The target is a bacterial DUF302 domain-containing protein.

Target sequence: MKSIRAYDYVNHPYSRVKAALSRDAETIFREATQRAGDRMREVVSELHVNIGGIEVGTDVTIESQVLEDRPKSPGLSPILVLGLEWKSAHLPALFPVMHGKLSVYPLTPSETQLDFSGTYDKPLGVLGDAIDAVVGRRIAEASVDRFVKDIAAYLRKELGKEQVG

Starting minibinder sequence: GDPELDRIKALLRAGDYRGFLEAARRFLRRNPNEDNFRALPSEDELRRMPPRDRMEFGRILNESQEALAAQ

A model of the two together, with the target as the first chain:
Amino acid sequence: MKSIRAYDYVNHPYSRVKAALSRDAETIFREATQRAGDRMREVVSELHVNIGGIEVGTDVTIESQVLEDRPKSPGLSPILVLGLEWKSAHLPALFPVMHGKLSVYPLTPSETQLDFSGTYDKPLGVLGDAIDAVVGRRIAEASVDRFVKDIAAYLRKELGKEQVG
Amino acid sequence: GDPELDRIKALLRAGDYRGFLEAARRFLRRNPNEDNFRALPSEDELRRMPPRDRMEFGRILNESQEALAAQ
Repeated sequence: MKSIRAYDYVNHPYSRVKAALSRDAETIFREATQRAGDRMREVVSELHVNIGGIEVGTDVTIESQVLEDRPKSPGLSPILVLGLEWKSAHLPALFPVMHGKLSVYPLTPSETQLDFSGTYDKPLGVLGDAIDAVVGRRIAEASVDRFVKDIAAYLRKELGKEQVG
Repeated sequence: GDPELDRIKALLRAGDYRGFLEAARRFLRRNPNEDNFRALPSEDELRRMPPRDRMEFGRILNESQEALAAQ
């Protein structure tokens, strides 16, 4: 199996980030998945990858589940771990990672890290048969990076509304 | 206080972020209690770290916490 890791952080305390993720998970992950699909299509176009007219980055759904929710205790930081599963209604599989985890934990009293890890067996599912493996990995990394950055951007926007308005 | 922690703080003050991260990783493998290590970098010092090094520090802390929780 091959792995992909991506990180970002938000300038908000863990408790607030956790609350926003718990409240808005479906919206956050759906929108971040759509943006990652958009990014996938951009990179495919920029690299002139021949995908035989197959539409990529659309009709991908994501489900999440809480794998771990550990509270703060003496000498031990809190953490939230979400399992992420992507499904595509169309062949080939459109999101490069079908399984992943998002680990959420404090960096400082005022900052929270988003730590994504995922694995895959085939680069981009059936698209992997038609795409150079190095190019396929570059597409996957760009999409996953976009996914995590969009989660962070959503959180900054939502949590910033209270401070601004 | 602790001479090892003093050395780690000196690396951070000197801007030797690779050295800081390496020393921090070794220290936390032996002493996984996060309270001991979260006092090393101030919030200002963390903000001054390049983003890649800062996020790597977060990973090091999280790895030590996972090890501690598994005991």

All structures and binding outcomes described here are computed, not measured.

## Mutant 1: L46A and A69E

With L46A and A69E, predicted binding is weaker than for the starting design, and no reliable pose emerges. Binder Leu46 originally grazes target Leu107 and Thr108, while Ala69 rests against target Leu76. Shortening the leucine or placing a charge beside Leu76 could each cost hydrophobic contact.

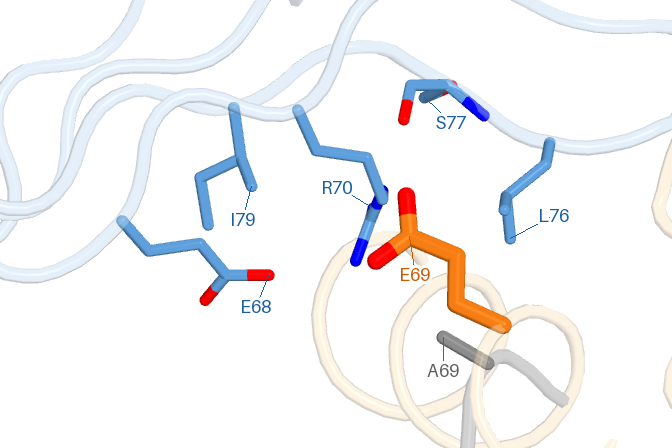
A69E overlaid on the earlier pose near target Arg70 and Leu76, with the old side chain gray, the new one orange and target residues blue. These views use one predicted model apiece and draw its polar contacts as dashes; some don't hold up in repeat predictions, and the text doesn't count them.

## Mutant 2: E43D and R47L

E43D with R47L comes out ahead in the prediction and becomes the best design so far. In binder helix 4, Glu43 lies against target Thr108 and Arg47 only brushes target Glu111. After the change, Asp43 meets Pro109 and Leu47 takes over Thr108, plausibly giving its methyl group a better nonpolar partner. Binder Glu63 also gains a salt bridge to target Arg5, although some packing on target Tyr9 and Leu76 is lost.

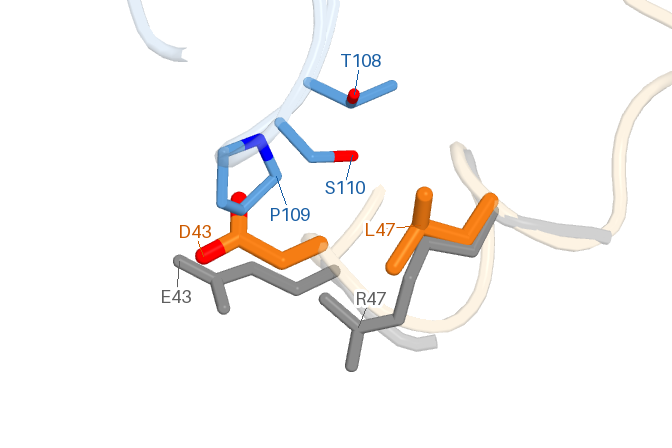
E43D and R47L beside target Thr108 and Pro109, with the old binder overlaid on the new pose.

## Mutant 3: P41A and G58L

P41A and G58L give much lower predicted affinity, with no dependable pose. Binder Pro41, in a loop, makes no lasting target contact. Gly58, in helix 5, sits just within reach of target Tyr105, Leu107 and Gln113. Leucine may crowd these strand residues, though losing proline could also loosen the binder's loop.

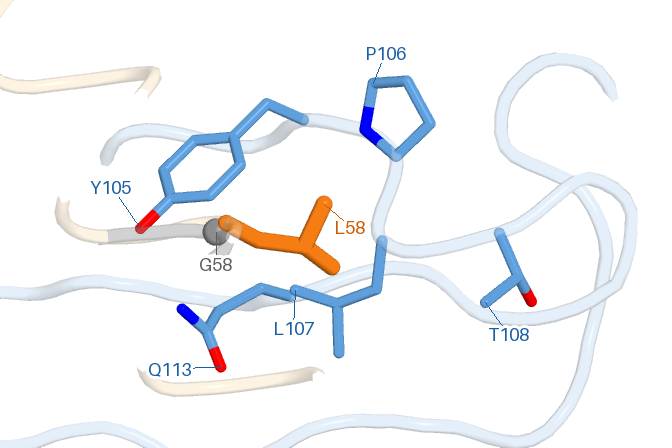
G58L overlaid on the earlier pose near target Tyr105, Leu107 and Gln113.

## Mutant 4: L61V and L68M

The L61V and L68M mutant underperforms in silico. Shortening binder Leu61 removes a faint contact with target Ser77, while Met68 lies more fully against target Leu76 than Leu68 does. This exchange does not clearly explain the decline.

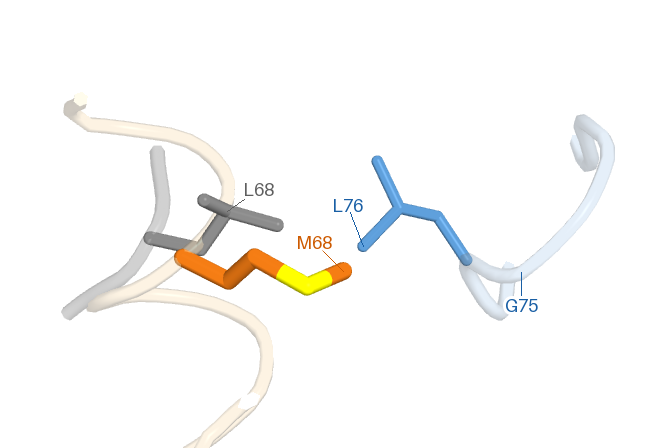
L68M beside target Gly75 and Leu76.

## Mutant 5: F37M and L47F

F37M with L47F is predicted to be highly damaging, and the binder's placement becomes uncertain. Binder Phe37 normally covers target Gly75 and Leu76, and Leu47 covers Thr108. Methionine may match the first loop less well than a flat ring, or phenylalanine may be too bulky for the second.

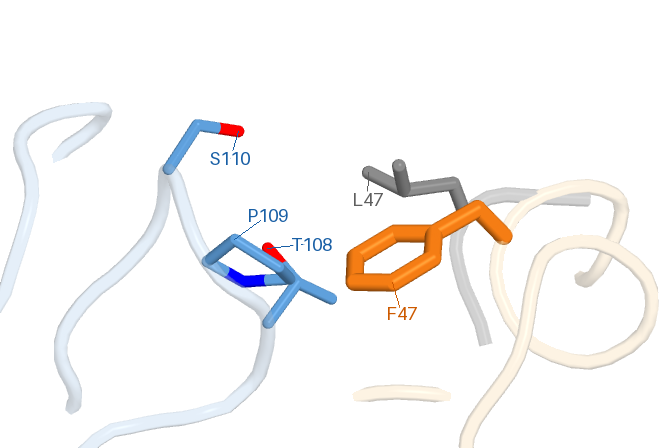
L47F overlaid on the earlier pose near target Thr108 and Pro109.

## Mutant 6: M55R and E66N

Predicted binding is far weaker with M55R and E66N, and no convincing complex forms. Binder Met55 nestles among target Tyr7, Asp8, Tyr9 and Gln113, with a backbone hydrogen bond to Gln113, whereas Glu66 only skims target Ile79 and Ser103. A charge in methionine's snug, partly aromatic site is the likelier cause.

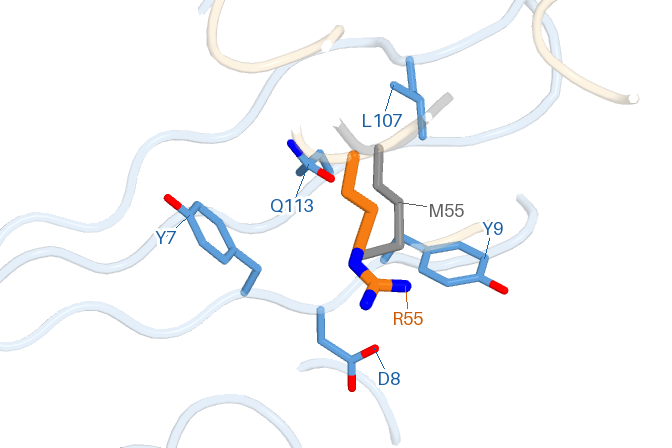
M55R among target Tyr7, Asp8, Tyr9 and Gln113.

## Mutant 7: E34P and L68W

The mutant carrying E34P and L68W outperforms the best design so far in silico and replaces it. In binder helix 3, Glu34 contacts target Gly75, while Pro34 reaches both Gly75 and Leu76. Its rigid, nonpolar ring may suit this loop. Trp68, like the leucine before it, only grazes Leu76, and binder Leu46 now settles against target Thr108. Neither mutation can be credited alone.

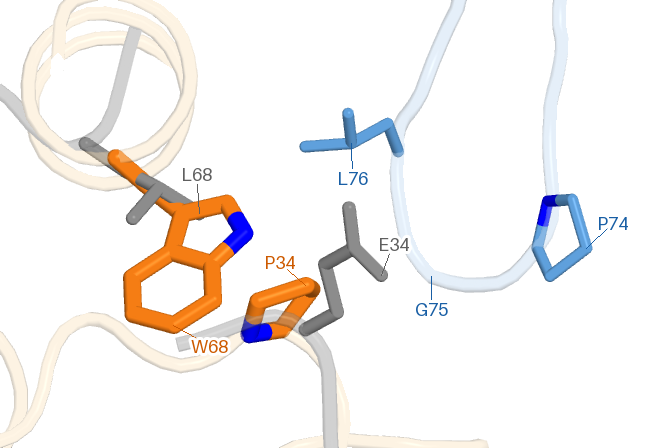
E34P and L68W around target Pro74, Gly75 and Leu76.

## Mutant 8: P51I, N62M and Q65L

Together, P51I, N62M and Q65L come out far behind in the prediction, without a trustworthy pose. Binder Pro51 ordinarily leans on target Tyr9 and Asn62 on Tyr105. Gln65 contacts target Leu76 and hydrogen-bonds to the Ser77 backbone. Leucine's side chain cannot make that bond, which may account for part of the loss.

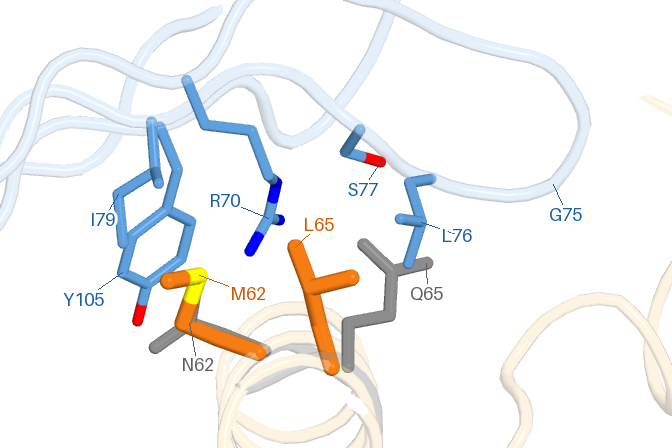
Q65L and N62M overlaid on the earlier pose near target Leu76, Ser77 and Tyr105.

## Mutant 9: M55L, G58M and E66R

For M55L, G58M and E66R, predicted affinity is sharply lower and the pose is unresolved. Branched leucine may fit the target's Tyr7–Tyr9 site less well than flexible methionine, and binder position 58 gains bulk close to the strands. Binder Glu66 now forms a salt bridge with target Arg70, despite nearby Glu68, and arginine would turn that attraction into repulsion.

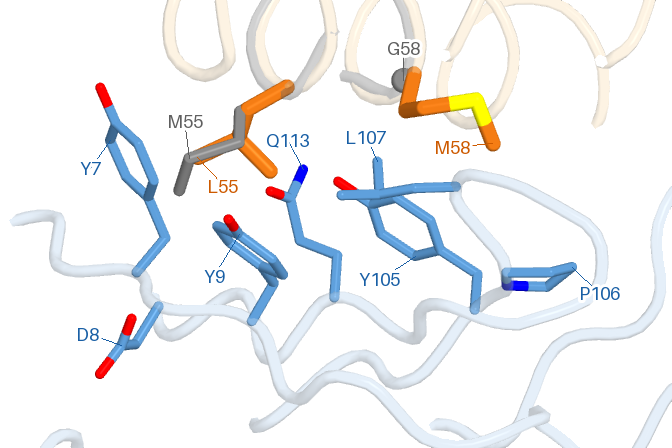
M55L and G58M overlaid on the earlier pose near target Tyr7, Tyr9, Tyr105 and Leu107.

## Mutant 10: G58Y, E66W and W68Y

G58Y, E66W and W68Y severely underperform in silico, leaving no credible pose. Tyrosine at binder position 58 probably lacks room beside target Tyr105 and Leu107, and Trp66 cannot keep the salt bridge to target Arg70. W68Y alters only a marginal contact with target Leu76.

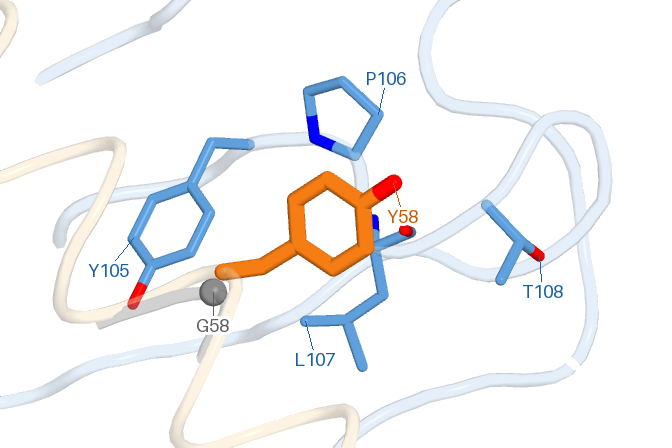
G58Y overlaid on the earlier pose near target Tyr105 and Leu107.

## Mutant 11: L5M and N62V

L5M with N62V makes predicted binding much weaker. Binder position 5, in helix 1, has no steady target contact either way, and Val62 rests on target Tyr105 as Asn62 does. Elsewhere, binder Arg59 loses its hydrogen bond to target Tyr7, and Glu66 moves away from target Arg70 and Glu68. The mutated residues' own contacts do not explain these losses.

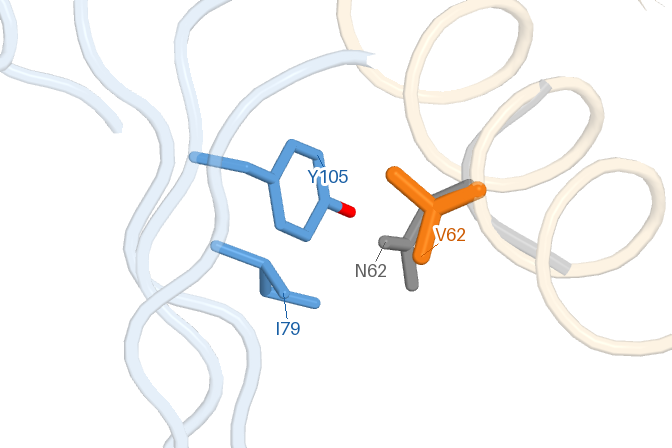
N62V beside target Ile79 and Tyr105.

## Mutant 12: P34L and P51G

The prediction puts P34L with P51G far behind and cannot place the binder reliably. Binder Pro34 otherwise meets target Gly75 and Leu76, and Pro51 meets Tyr9. Both mutations give up backbone rigidity, and glycine also removes the ring that touches Tyr9, so either could contribute.

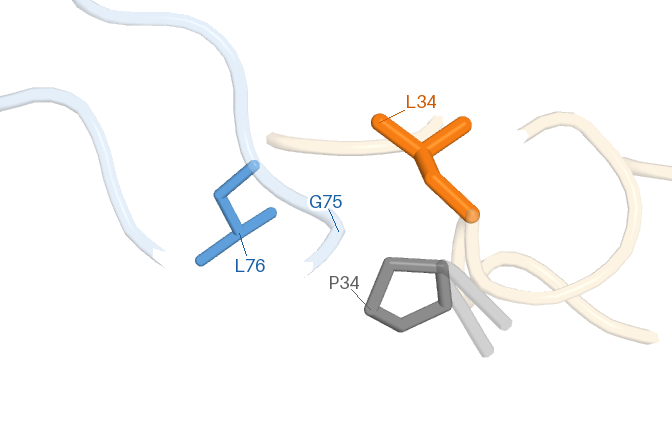
P34L overlaid on the earlier pose near target Gly75 and Leu76.

## Mutant 13: D43E and E66D

D43E and E66D are predicted to be very damaging. Binder Glu43 keeps the contact with target Pro109, but Asp66 no longer engages the target, apparently being too short to reach Arg70. Binder contacts with target Gly75, Thr108 and Tyr7 also drop away. Preserving charge is evidently not enough here.

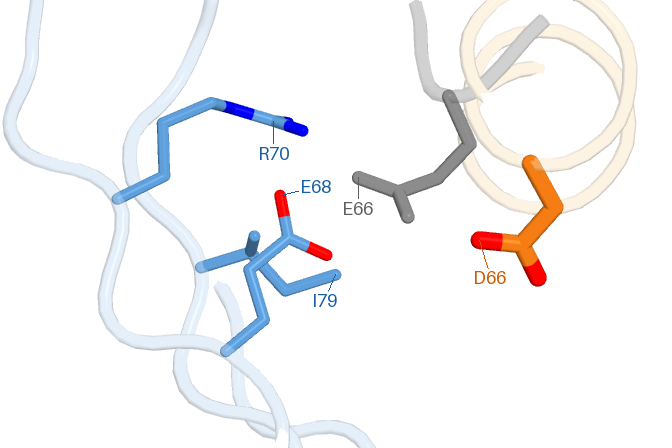
E66D near target Glu68, Arg70 and Ile79.

## Mutant 14: M55Q and G58S

Predicted affinity is far lower with M55Q and G58S, and no clear pose remains. Glutamine approximates the length of binder Met55 but brings a polar amide between target Tyr7 and Tyr9. Even serine may be too large at position 58, though the pair cannot separate these effects.

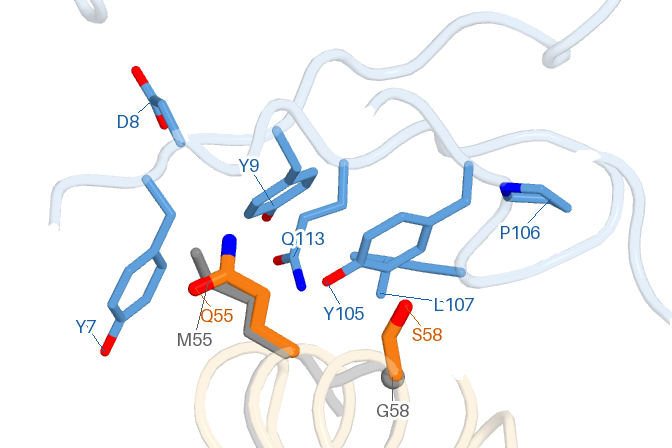
M55Q and G58S overlaid on the earlier pose near target Tyr7, Tyr9, Tyr105 and Gln113.

## Mutant 15: G58M and E66Y

G58M with E66Y underperforms by a wide margin in silico, and its position on the target is uncertain. Methionine may obstruct the binder's close approach to target Tyr105 and Leu107, while tyrosine removes the charge that pairs with target Arg70.

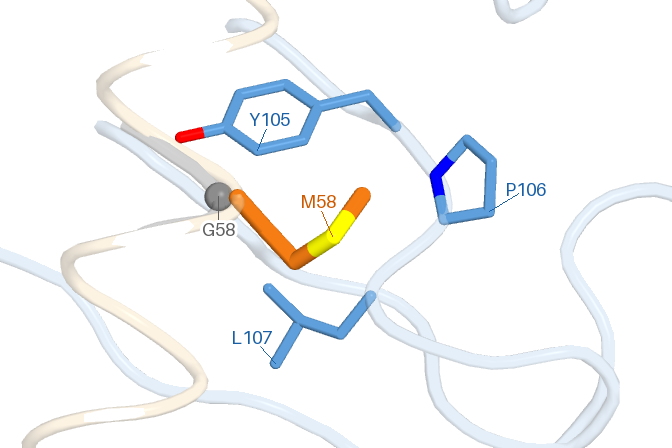
G58M overlaid on the earlier pose near target Tyr105, Pro106 and Leu107.

## Mutant 16: M55T, E66K and A69Y

With M55T, E66K and A69Y, predicted binding is far weaker and no firm pose appears. Threonine probably underfills the Met55 site at target Tyr7 and Tyr9. Lysine brings a like charge toward target Arg70, and tyrosine adds bulk where binder Ala69 just reaches that same arginine.

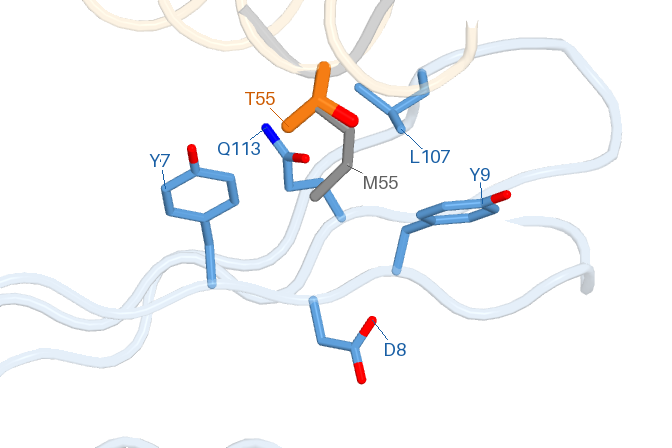
M55T overlaid on the earlier pose near target Tyr7, Tyr9 and Gln113.

## Mutant 17: F57Y, N62V and A69L

F57Y, N62V and A69L are jointly predicted to be advantageous, making this the best design so far. Binder position 57 remains without steady target contact, and Val62 retains the contact with target Tyr105. Leu69 lies against target Arg70, which alanine only grazes, perhaps using the arginine's nonpolar stem. Binder Phe37 gains packing on target Gly75 and Leu76, and Arg38 on Gly75. Since N62V also occurs in mutant 11, its effect appears to depend on the accompanying mutations, or they drive both outcomes.

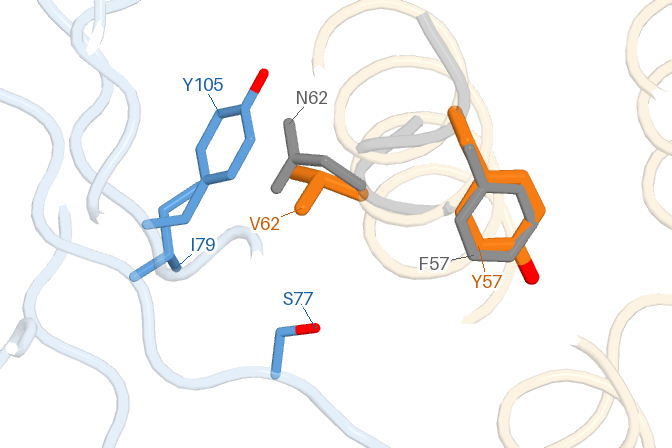
N62V and F57Y near target Ser77, Ile79 and Tyr105.

## Mutant 18: P34A, D43R and L69I

P34A, D43R and L69I come out far behind in the prediction, with the binder in a different pose. Binder Ala34 loses proline's contact with target Gly75. Arg43 leaves target Pro109 for Ile79 and a salt bridge with Glu68, close to the like-charged Arg70. Ile69 moves from Arg70 to target Glu141 and Asp145. These contacts probably reflect the whole binder's displacement more than local preferences.

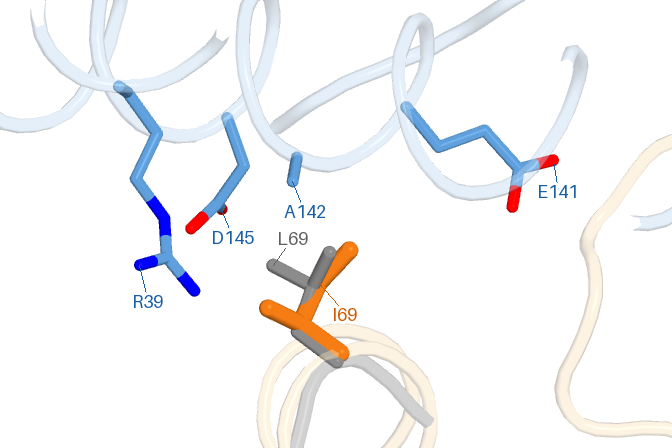
L69I near target Glu141 and Asp145, with the old binder overlaid on the new pose.

## Mutant 19: M55D and V62M

Predicted affinity is much lower for M55D with V62M, and the complex is poorly defined. Aspartate replaces binder Met55 with a short, charged group near target Asp8, plausibly losing packing and adding repulsion. Methionine may also fit target Tyr105 less well than compact valine.

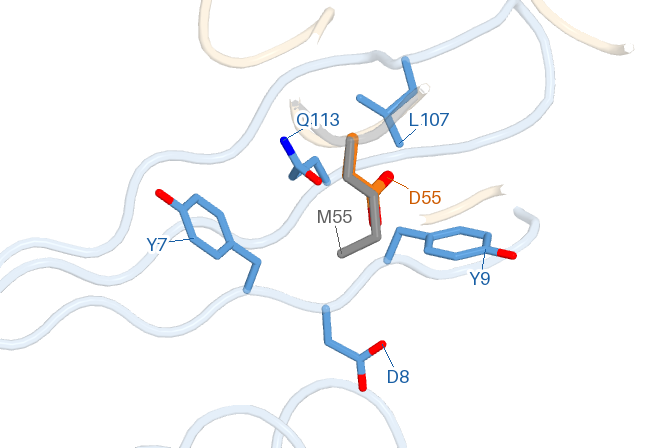
M55D overlaid on the earlier pose near target Tyr7, Asp8 and Tyr9.

## The final design and the target's preferences

Mutant 17 is the best design overall, carrying E34P, E43D, R47L, F57Y, N62V, L68W and A69L. Its modelled interface is confident, and its predicted binding is far stronger than that of the starting design.

Final sequence: GDPELDRIKALLRAGDYRGFLEAARRFLRRNPNPDNFRALPSDDELLRMPPRDRMEYGRILVESQEAWLAQ

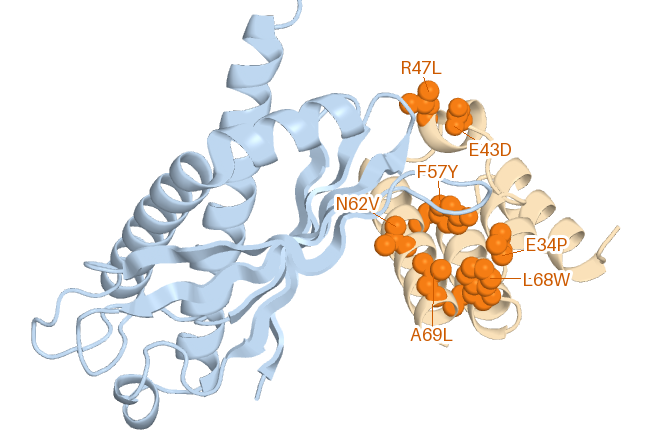
The final complex, with the target pale blue, the binder pale orange and side chains that differ from the start as orange spheres.

The predictions favor a binder that lays helix 5 across the target's strands, although every mutant combines mutations, so individual preferences are inferred. At its center are Met55, against target Tyr7, Asp8, Tyr9 and Gln113, and Gly58, beside Tyr105 and Leu107. Binder Pro51 on target Tyr9 and a compact residue such as Val62 on Tyr105 extend the packing.

Around this center, the favored design pairs binder Arg54 with target Glu111, Glu63 with Arg5, and Glu66 with Arg70. Binder Arg59 hydrogen-bonds to target Tyr7, and Gln65 to Arg70, Ser77 and the Gly75 backbone. Nonpolar side chains cover the edges: Pro34, Phe37 and Trp68 on the target's Gly75–Leu76 loop, Leu69 on Arg70, and Leu47 on Thr108, with Asp43 alongside on Pro109.

The predictions argue against replacing Met55, adding any side chain at position 58, or shortening, neutralizing or reversing the charge of Glu66. They also discourage giving up Pro34, Pro51 or the hydrogen-bonding amide of Gln65.